Reshaping a nanobody against Fasciola dihydrofolate reductase

The target was dihydrofolate reductase from the liver fluke Fasciola, an enzyme that regenerates the reduced folate needed for DNA synthesis. The site spanned helices, strands and loops, mixing hydrophobic side chains with charged and polar ones.

Target sequence: MAFFKRITSTARPGLQNAVIMGKNTWESIPSKFRPLPGRINIVISSTMPTAPDGVYLCRSLSDCFHILENELNTQVDQVFVIGGVRAYEEAMAQKEHPVRIYCTHVLQDVECDAFFPSTDWEKLTKVTLPDVPTDLVEENGYTYRFQVYDLDHS

Starting nanobody: QVQLVESGGGLVQAGDSLRLSCAASGRTFSLYPMGWFRQALGKEREFVAVINWFMDIIYYTDSVKGRFTISRDNAKNTVYLQMNSLKPEDTAVYYCARARSRFDFGLEPERLVKYWGQGTQVTVSS

Predicted complex (target, then binder):
């Protein structure tokens, strides 16, 4: 599905979006697509010795915010955290910035072995966006829908 | 528990086509990168192709590019590998694979794979 690419790549004219990821997620990108094109790539890792070519290396999400606010402020439209679980946990826990969550809810009982952090979805503000479909989708015997949420710690 | 069942292997002549199928059990098939590896006799298992529906990624090893096509049928919970212009060098056991995490982009190193199929033999004679 083109949803991920479209959402993370679509920025205001003259700007690019940034994508933040952990080392394991970075390493899972096929080498010919790494870094992800059309987006500023930022990797969080305590163990990588140097930044890969064309990539910013940070040691924490806080370091990422610093670079984004100071070095990249005029170049970046939106900032996306694209995984994995630890990067999501840091993003959800921080209170410096509002968080928008693009979620796929699978409506049947499913067996999963990697999960988004435990989240009380009922307390989050639901958001409708024109470029995110709200209809139920049936696919491969699953029924699912997209839901966007805002988490604002203020 | 995810179970992957391959089918469609066999003995063919060079230049022929085959289509491999991988039927997945479990309800998370469409959420994960899925793909194919192969292992020729006496060689290490090698990556062939991956499809990641959510990230809109399809990627092939160089030796099969232009000849093999990975696809999937969401209604049948099945991933396919269409293999055209087969060569004797394509002779191998072909394994279906599913990623360890739906947040992974691909399958290229084997450490990204959590579930393997049993394999299906493809033999291409000249």
């Amino acid at each position: 599905m083109a949803f991920f690419k479209r959402i993370t790549s679509t920025a205001r004219p003259g700007l690019q979006n940034a994508v933040i990821m952990g080392k394991n997620t970075w390493e899972s990108i096929p080498s010919k697509f790494r870094p992800l094109p059309g987006r500023i790539n930022i990797v969080i890792s305590s163990t990588m010795p140097t930044a890969p070519d064309g990539v910013y290396l940070c040691r924490s999400l806080s370091d990422c915010f610093h670079i984004l606010e100071n070095e990249l402020n005029t170049q970046v439209d939106q900032v996306f955290v694209i995984g994995g679980v630890r990067a999501y946990e840091e993003a959800m826990a921080q209170k410096e910035h509002p968080v928008r969550i693009y979620c796929t809810h699978v409506l049947q009982d499913v067996e999963c072995d990697a999960f988004f952090p435990s989240t009380d979805w009922e307390k989050l503000t639901k958001v409708t966006l024109p470029d995110v479909p709200t209809d139920l989708v049936e696919e491969n015997g699953y029924t699912y829908r997209f839901q966007v949420y805002d988490l604002d710690h203020s | 528990q995810v179970q992957l069942v391959e089918s469609g292997g066999g003995l063919v002549q060079a230049g022929d086509s085959l289509r491999l199928s991988c039927a997945a059990s479990g309800r998370t098939f469409s959420l994960y990168p899925m793909g194919w590896f192969r292992q020729a006799l006496g060689k290490e298992r090698e990556f062939v192709a991956v499809i990641n529906w959510f990230m809109d990624i399809i990627y092939y090893t160089d030796s099969v590019k232009g000849r093999f096509t990975i696809s999937r049928d969401n209604a049948k919970n099945t991933v396919y590998l269409q293999m055209n212009s087969l060569k004797p060098e394509d002779t191998a056991v072909y394994y279906c694979a599913r990623a360890r995490s739906r947040f992974d982009f691909g399958l290229e190193p084997e450490r990204l794979v959590k579930y393997w199929g049993q394999g299906t033999q493809v033999t291409v004679s000249s």

All structures and binding effects here came from computation rather than experiment. Each variant was compared with the parent sequence, meaning the best design up to that point. Swaps were always in the binder, and numbering runs sequentially along each chain, not by an antibody scheme.

The first variant put isoleucine in place of Thr28, glycine in place of Phe103 and tyrosine in place of Lys114. On the target, the threonine had touched Val110 and Glu111, the phenylalanine had rested against Val85 and Tyr88, and the lysine had formed a salt bridge with Asp113. The variant ranked worse and was dropped. It could not be placed reliably on the target; losing the ring or the charge pair may have hurt, but the swaps could not be judged separately.

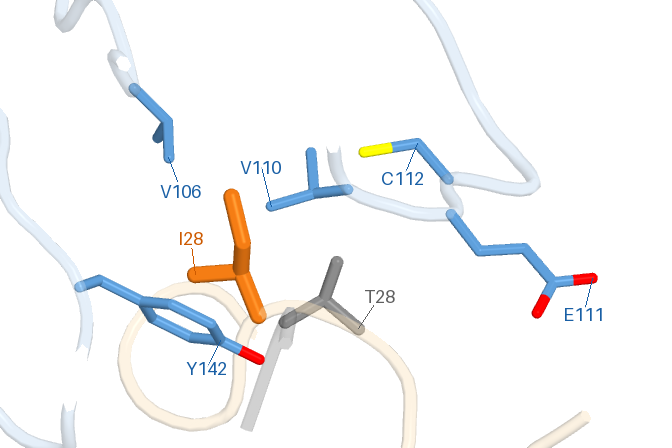
Isoleucine (orange) in place of Thr28 (gray), laid onto the parent's pose, with target Val106, Val110, Glu111 and Tyr142 in blue. Only one of the repeated predictions is pictured each time, with dashes for its possible hydrogen bonds; the discussion ignores those that don't recur across predictions.

Next came aspartate in place of Leu112, a CDR3 residue that lay against target Ser28. Predicted binding was worse, so the leucine stayed. No dependable pose emerged, though a negative charge near target Glu27 may have been unfavorable.

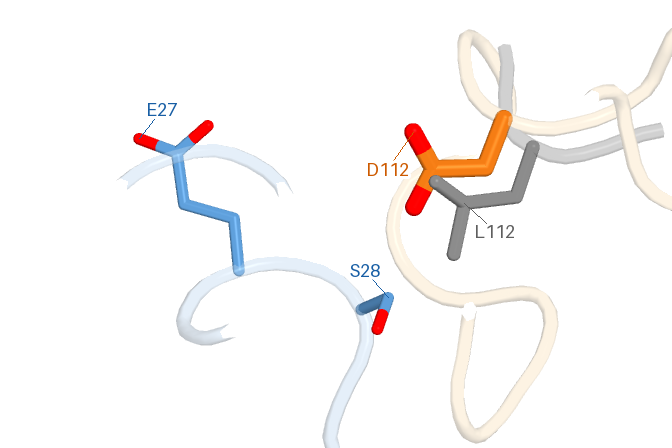
Aspartate in place of Leu112, with target Glu27 and Ser28.

In CDR2, aspartate was tried in place of Tyr59, which had contacted target Pro30, Lys32 and Phe33. The modelled interface improved, and the swap entered the parent sequence. Aspartate kept those neighbors and added a salt bridge to the target's Lys32, a plausible source of the gain. The pose also shifted, separating binder Thr28, Trp53 and Arg98 from target Val110, Glu139 and Asp113, respectively.

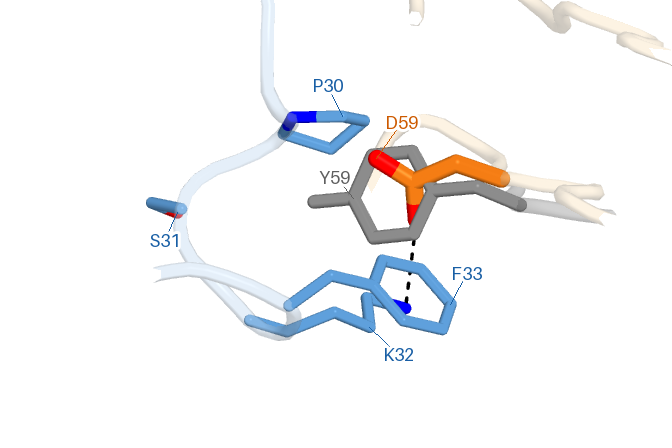
Aspartate in place of Tyr59, with target Pro30, Lys32 and Phe33.

Serine then went in place of Gly106, whose backbone had hydrogen-bonded to that of target Ser28. This variant ranked lower and was set aside. Its pose was uncertain, but such a close approach may depend on glycine's small size and backbone freedom.

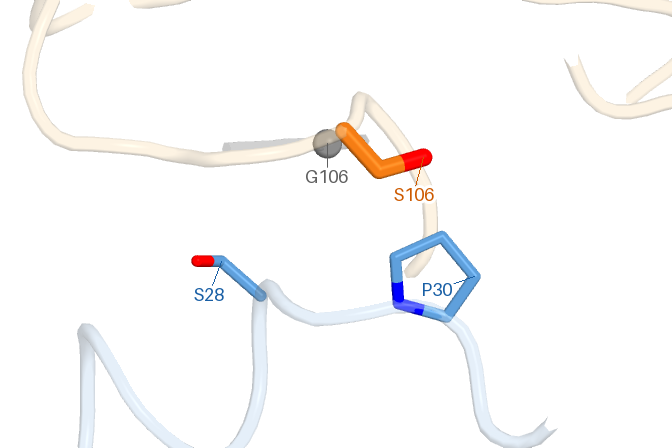
Serine in place of Gly106, with target Ser28 and Pro30.

Isoleucine in place of Thr28 was now tested alone, in a parent where the threonine had no stable target contact. The ranking was essentially unchanged, and threonine remained. Isoleucine reached target Val106 and Tyr144, so new hydrophobic contacts did not by themselves guarantee a predicted gain.

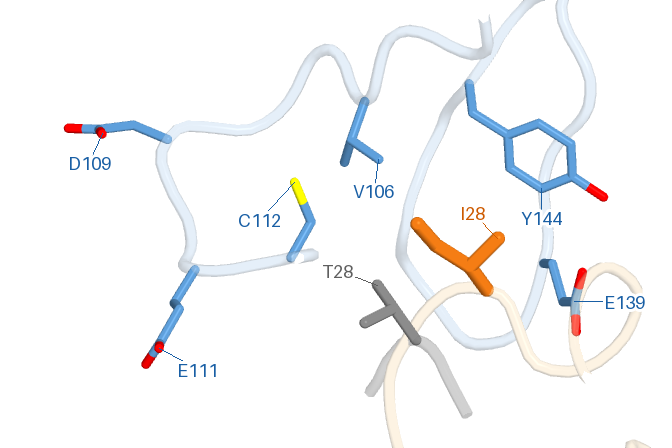
Isoleucine in place of Thr28, with target Val106, Glu139 and Tyr144.

Another variant combined valine in place of Met55, proline in place of Arg102 and tryptophan in place of Phe105. The methionine had touched target Phe4, and the arginine had paired with target Asp113. The phenylalanine had sat among target Phe4, Thr25, Ile29, Leu36 and Ile82, with a backbone hydrogen bond to Ser28. The combination was predicted to bind better, and all three swaps were carried forward.

Valine kept the contact with target Phe4, and proline met target Ala114. Tryptophan lay against target Phe4, Ile29 and Leu36 and preserved the backbone bond. Elsewhere, binder Tyr32 and Arg98 engaged target Asp113. The larger ring may have suited the hydrophobic pocket, and proline may have stiffened CDR3, but no single swap could be credited.

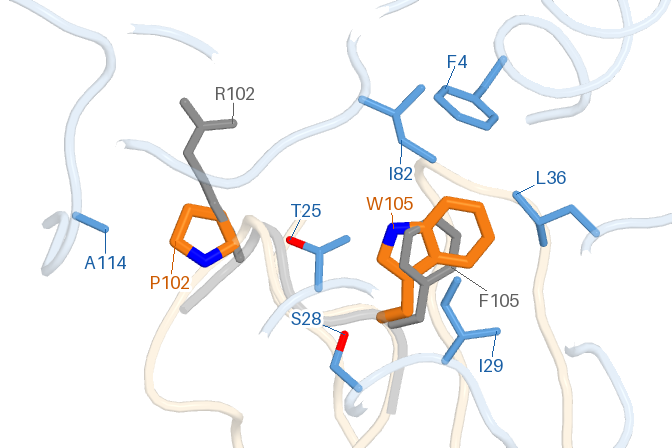
Tryptophan in place of Phe105 and proline in place of Arg102, with target Phe4, Ile29, Leu36 and Ala114.

The following variant had threonine in place of Arg27, tryptophan in place of Asp56 and tyrosine in place of Ile58. On the target, the arginine had touched Asp109 and shared a backbone hydrogen bond with Glu111, the aspartate had met Met1 and Ala2, and the isoleucine had grazed Phe33. The modelled interaction got weaker, and the parent sequence stood. All three new residues only brushed the target, so the added aromatic bulk apparently failed to replace the lost contacts.

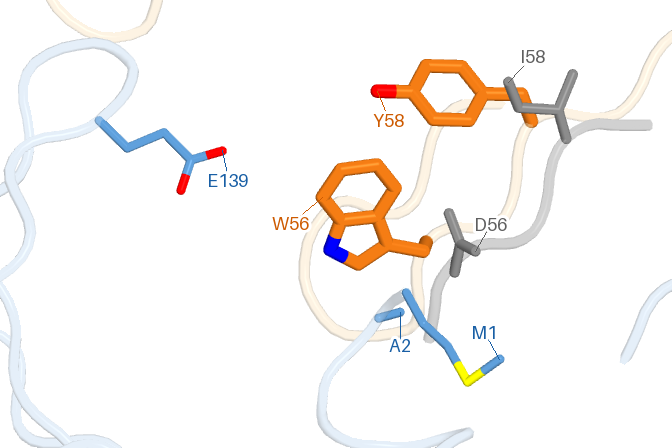
Tryptophan in place of Asp56 and tyrosine in place of Ile58, with target Met1, Ala2 and Glu139.

Serine in place of Phe54, tryptophan in place of Phe103 and asparagine in place of Gly106 came together. The first phenylalanine had touched target Met1, and the second target Val85, Tyr88, Ala114 and Phe115, while the glycine had bonded to target Ser28. This variant ranked far worse and was discarded. With no trustworthy pose, crowding around CDR3 was only a guess, though consistent with the earlier serine result at binder position 106.

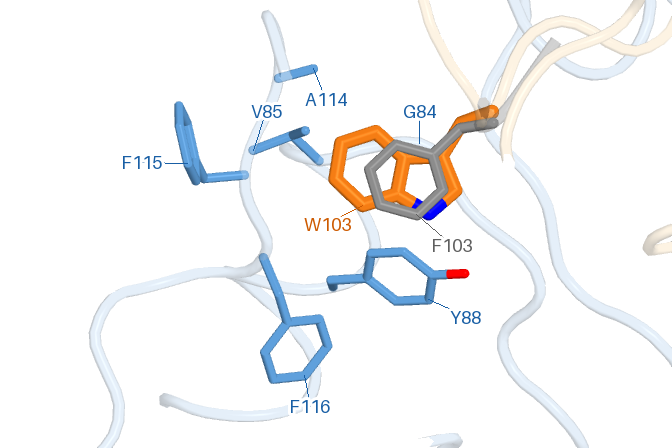
Tryptophan in place of Phe103, with target Val85, Tyr88, Ala114 and Phe115.

Then came tyrosine in place of Asp56, aspartate in place of Ile58 and leucine in place of Ser101. The original aspartate had contacted target Met1 and Ala2, while the other two had skimmed target Phe33 and Ala114, respectively. Binding was predicted to be much worse, and none was kept. No reliable structure explained why. Both variants with an aromatic residue at binder position 56 had now fallen behind, although neither isolated that swap.

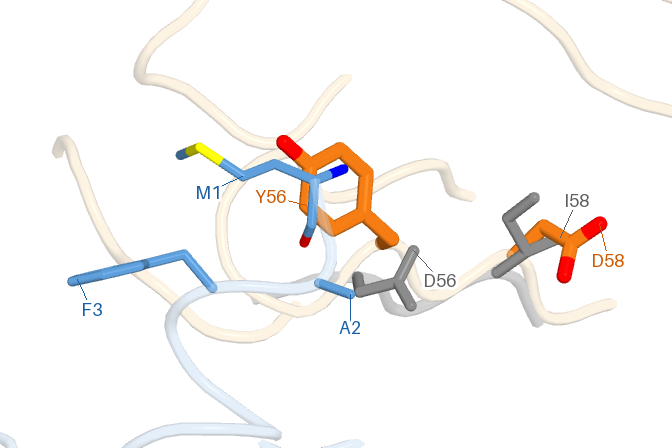
Tyrosine in place of Asp56 and aspartate in place of Ile58, laid onto the parent's pose, with target Met1, Ala2 and Phe3.

A further variant carried glycine in place of both Tyr32 and Trp53, and alanine in place of Ile57. On the target, the tyrosine had touched Cys112 and hydrogen-bonded to the Asp113 backbone, the tryptophan had met Met1 and Glu139, and the isoleucine had leaned on Pro30 and Phe33. It ranked far lower, leaving the parent sequence intact. The pose was unresolved, but trimming three large side chains at once probably removed too much packing.

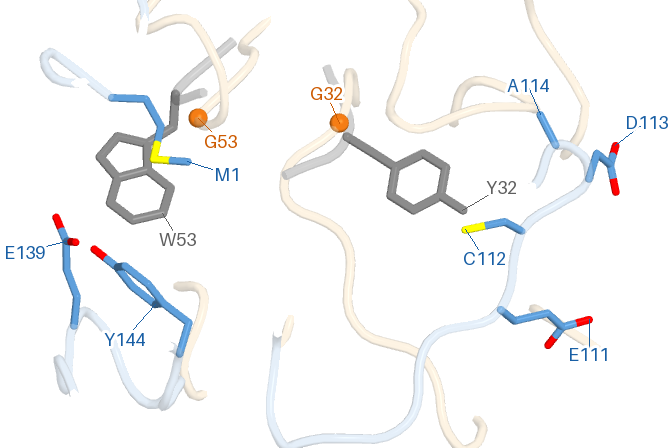
Glycine in place of both Trp53 and Tyr32, with target Met1, Cys112, Asp113 and Glu139.

In CDR1, valine in place of Arg27 was paired with leucine in place of Tyr32. The arginine had engaged target Asp109 and Glu111, and the tyrosine target Cys112 and Asp113. The pair ranked higher and joined the parent sequence. Valine made no lasting contact, and leucine only grazed target Val110 and Cys112, so their own contacts did not explain the gain. Binder framework residue Asn74 gained hydrogen bonds to target Glu139 and Asn140, suggesting that the smaller residues let the nanobody settle differently.

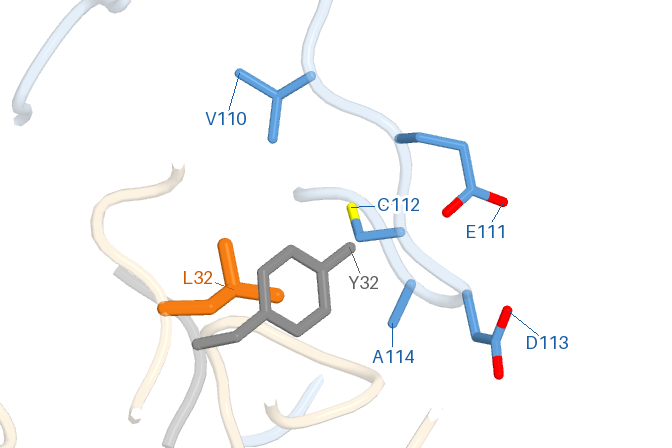
Leucine in place of Tyr32, with target Val110, Cys112 and Asp113.

Serine was next put in place of Ile57, which still rested on target Pro30 and Phe33. The modelled interface deteriorated sharply, and isoleucine was retained. Serine hardly reached either residue, and neighboring binder Val55 and Asp56 lost their contacts with target Phe4 and Ala2. A substantial hydrophobic side chain here probably anchored this stretch of CDR2, which also fitted the earlier variant containing alanine.

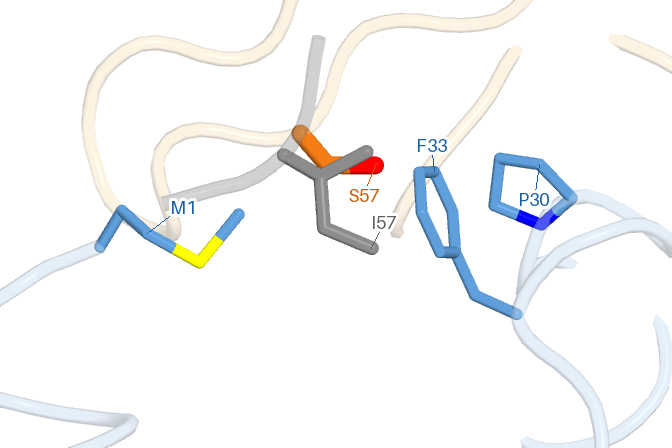
Serine in place of Ile57, with target Met1, Pro30 and Phe33.

Phenylalanine in place of Tyr115 removed the hydroxyl from a residue that had both touched and hydrogen-bonded to target Glu111. The modelled interaction got stronger, and the swap was adopted. The ring stayed against the glutamate, which lost that hydrogen bond and its salt bridges to binder Arg98 and Lys114. Meanwhile, binder Phe103 gained a backbone hydrogen bond to target Thr25. A resettling of CDR3 may have outweighed the polar losses.

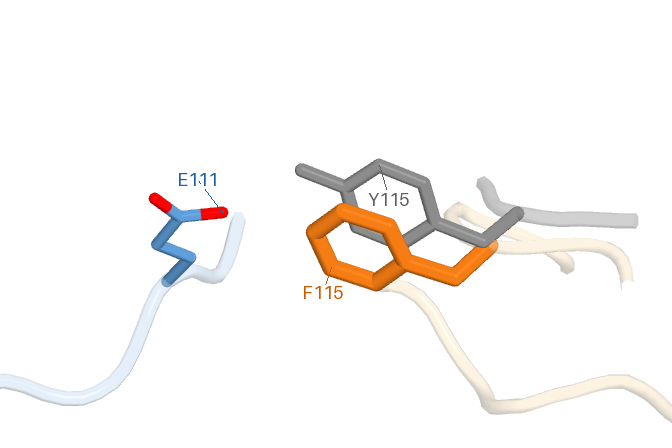
Phenylalanine in place of Tyr115, with target Glu111.

Isoleucine in place of Trp53 was combined with tryptophan in place of Arg98. The original tryptophan had touched target Met1, and the arginine had hydrogen-bonded to the backbone of target Glu111. The variant was predicted to bind far worse and was not pursued. Neither replacement held a contact, and binder Phe103 lost its bond to target Thr25. Either swap, or both, could have unsettled the loops.

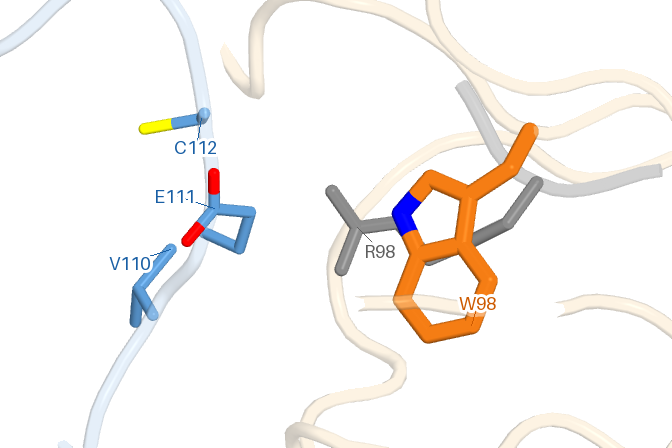
Tryptophan in place of Arg98, with target Val110, Glu111 and Cys112.

Isoleucine in place of Thr28 came up again, with the threonine now lying against target Tyr142. This time the variant ranked better, and the swap was kept. Isoleucine touched target Val106, Tyr142 and Tyr144, while binder Leu32 and Phe54 gained contacts with target Cys112 and Phe4, respectively. The same swap had been neutral alone and part of a lower-ranked trio, so the intervening changes had probably positioned CDR1 to use this hydrophobic patch.

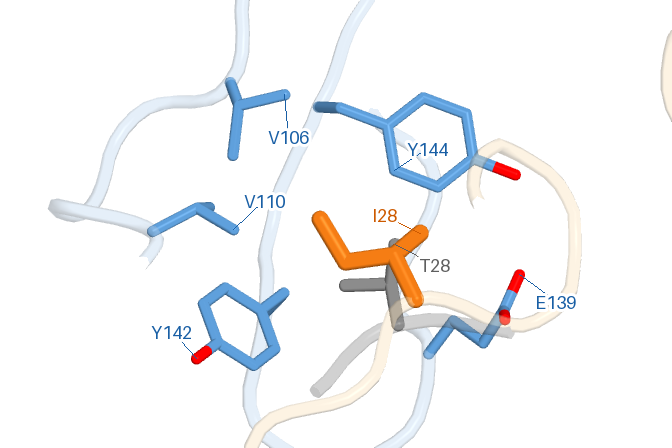
Isoleucine in place of Thr28, with target Val106, Tyr142 and Tyr144.

That variant was the best overall, ranking far above the start with a confidently modelled interface. Its new residues were Val27, Ile28, Leu32, Val55, Asp59, Pro102, Trp105 and Phe115.

Final sequence: QVQLVESGGGLVQAGDSLRLSCAASGVIFSLLPMGWFRQALGKEREFVAVINWFVDIIDYTDSVKGRFTISRDNAKNTVYLQMNSLKPEDTAVYYCARARSPFDWGLEPERLVKFWGQGTQVTVSS

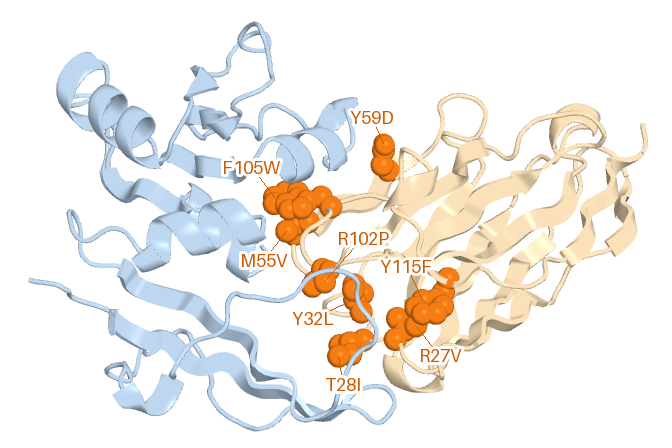
The final complex, with the target pale blue, the binder pale orange and side chains that differ from the start as orange spheres.

Against this target, the predictions favored hydrophobic anchors in all three binder loops: Ile28 on target Val106, Tyr142 and Tyr144; Ile57 on target Pro30 and Phe33; Phe103 on target Val85 and Tyr88; and Trp105 among target Phe4, Ile29, Leu36 and Ile82. Single swaps supported the two isoleucines, whereas the case for the two rings rested on contacts and combined swaps. Around these anchors, the predictions preferred aspartate at binder position 59 facing target Lys32, glycine at 106 beside target Ser28, and phenylalanine over tyrosine at 115.

The predictions disfavored a small polar residue at binder position 57, aspartate at 112 and the larger residues tried at 106. Less certainly, because they came in combinations, they argued against aromatics at binder position 56 and against replacing binder Trp53, Arg98 or Phe103. Overall, they favored close hydrophobic packing and a well-placed charge pair over preserving every polar contact.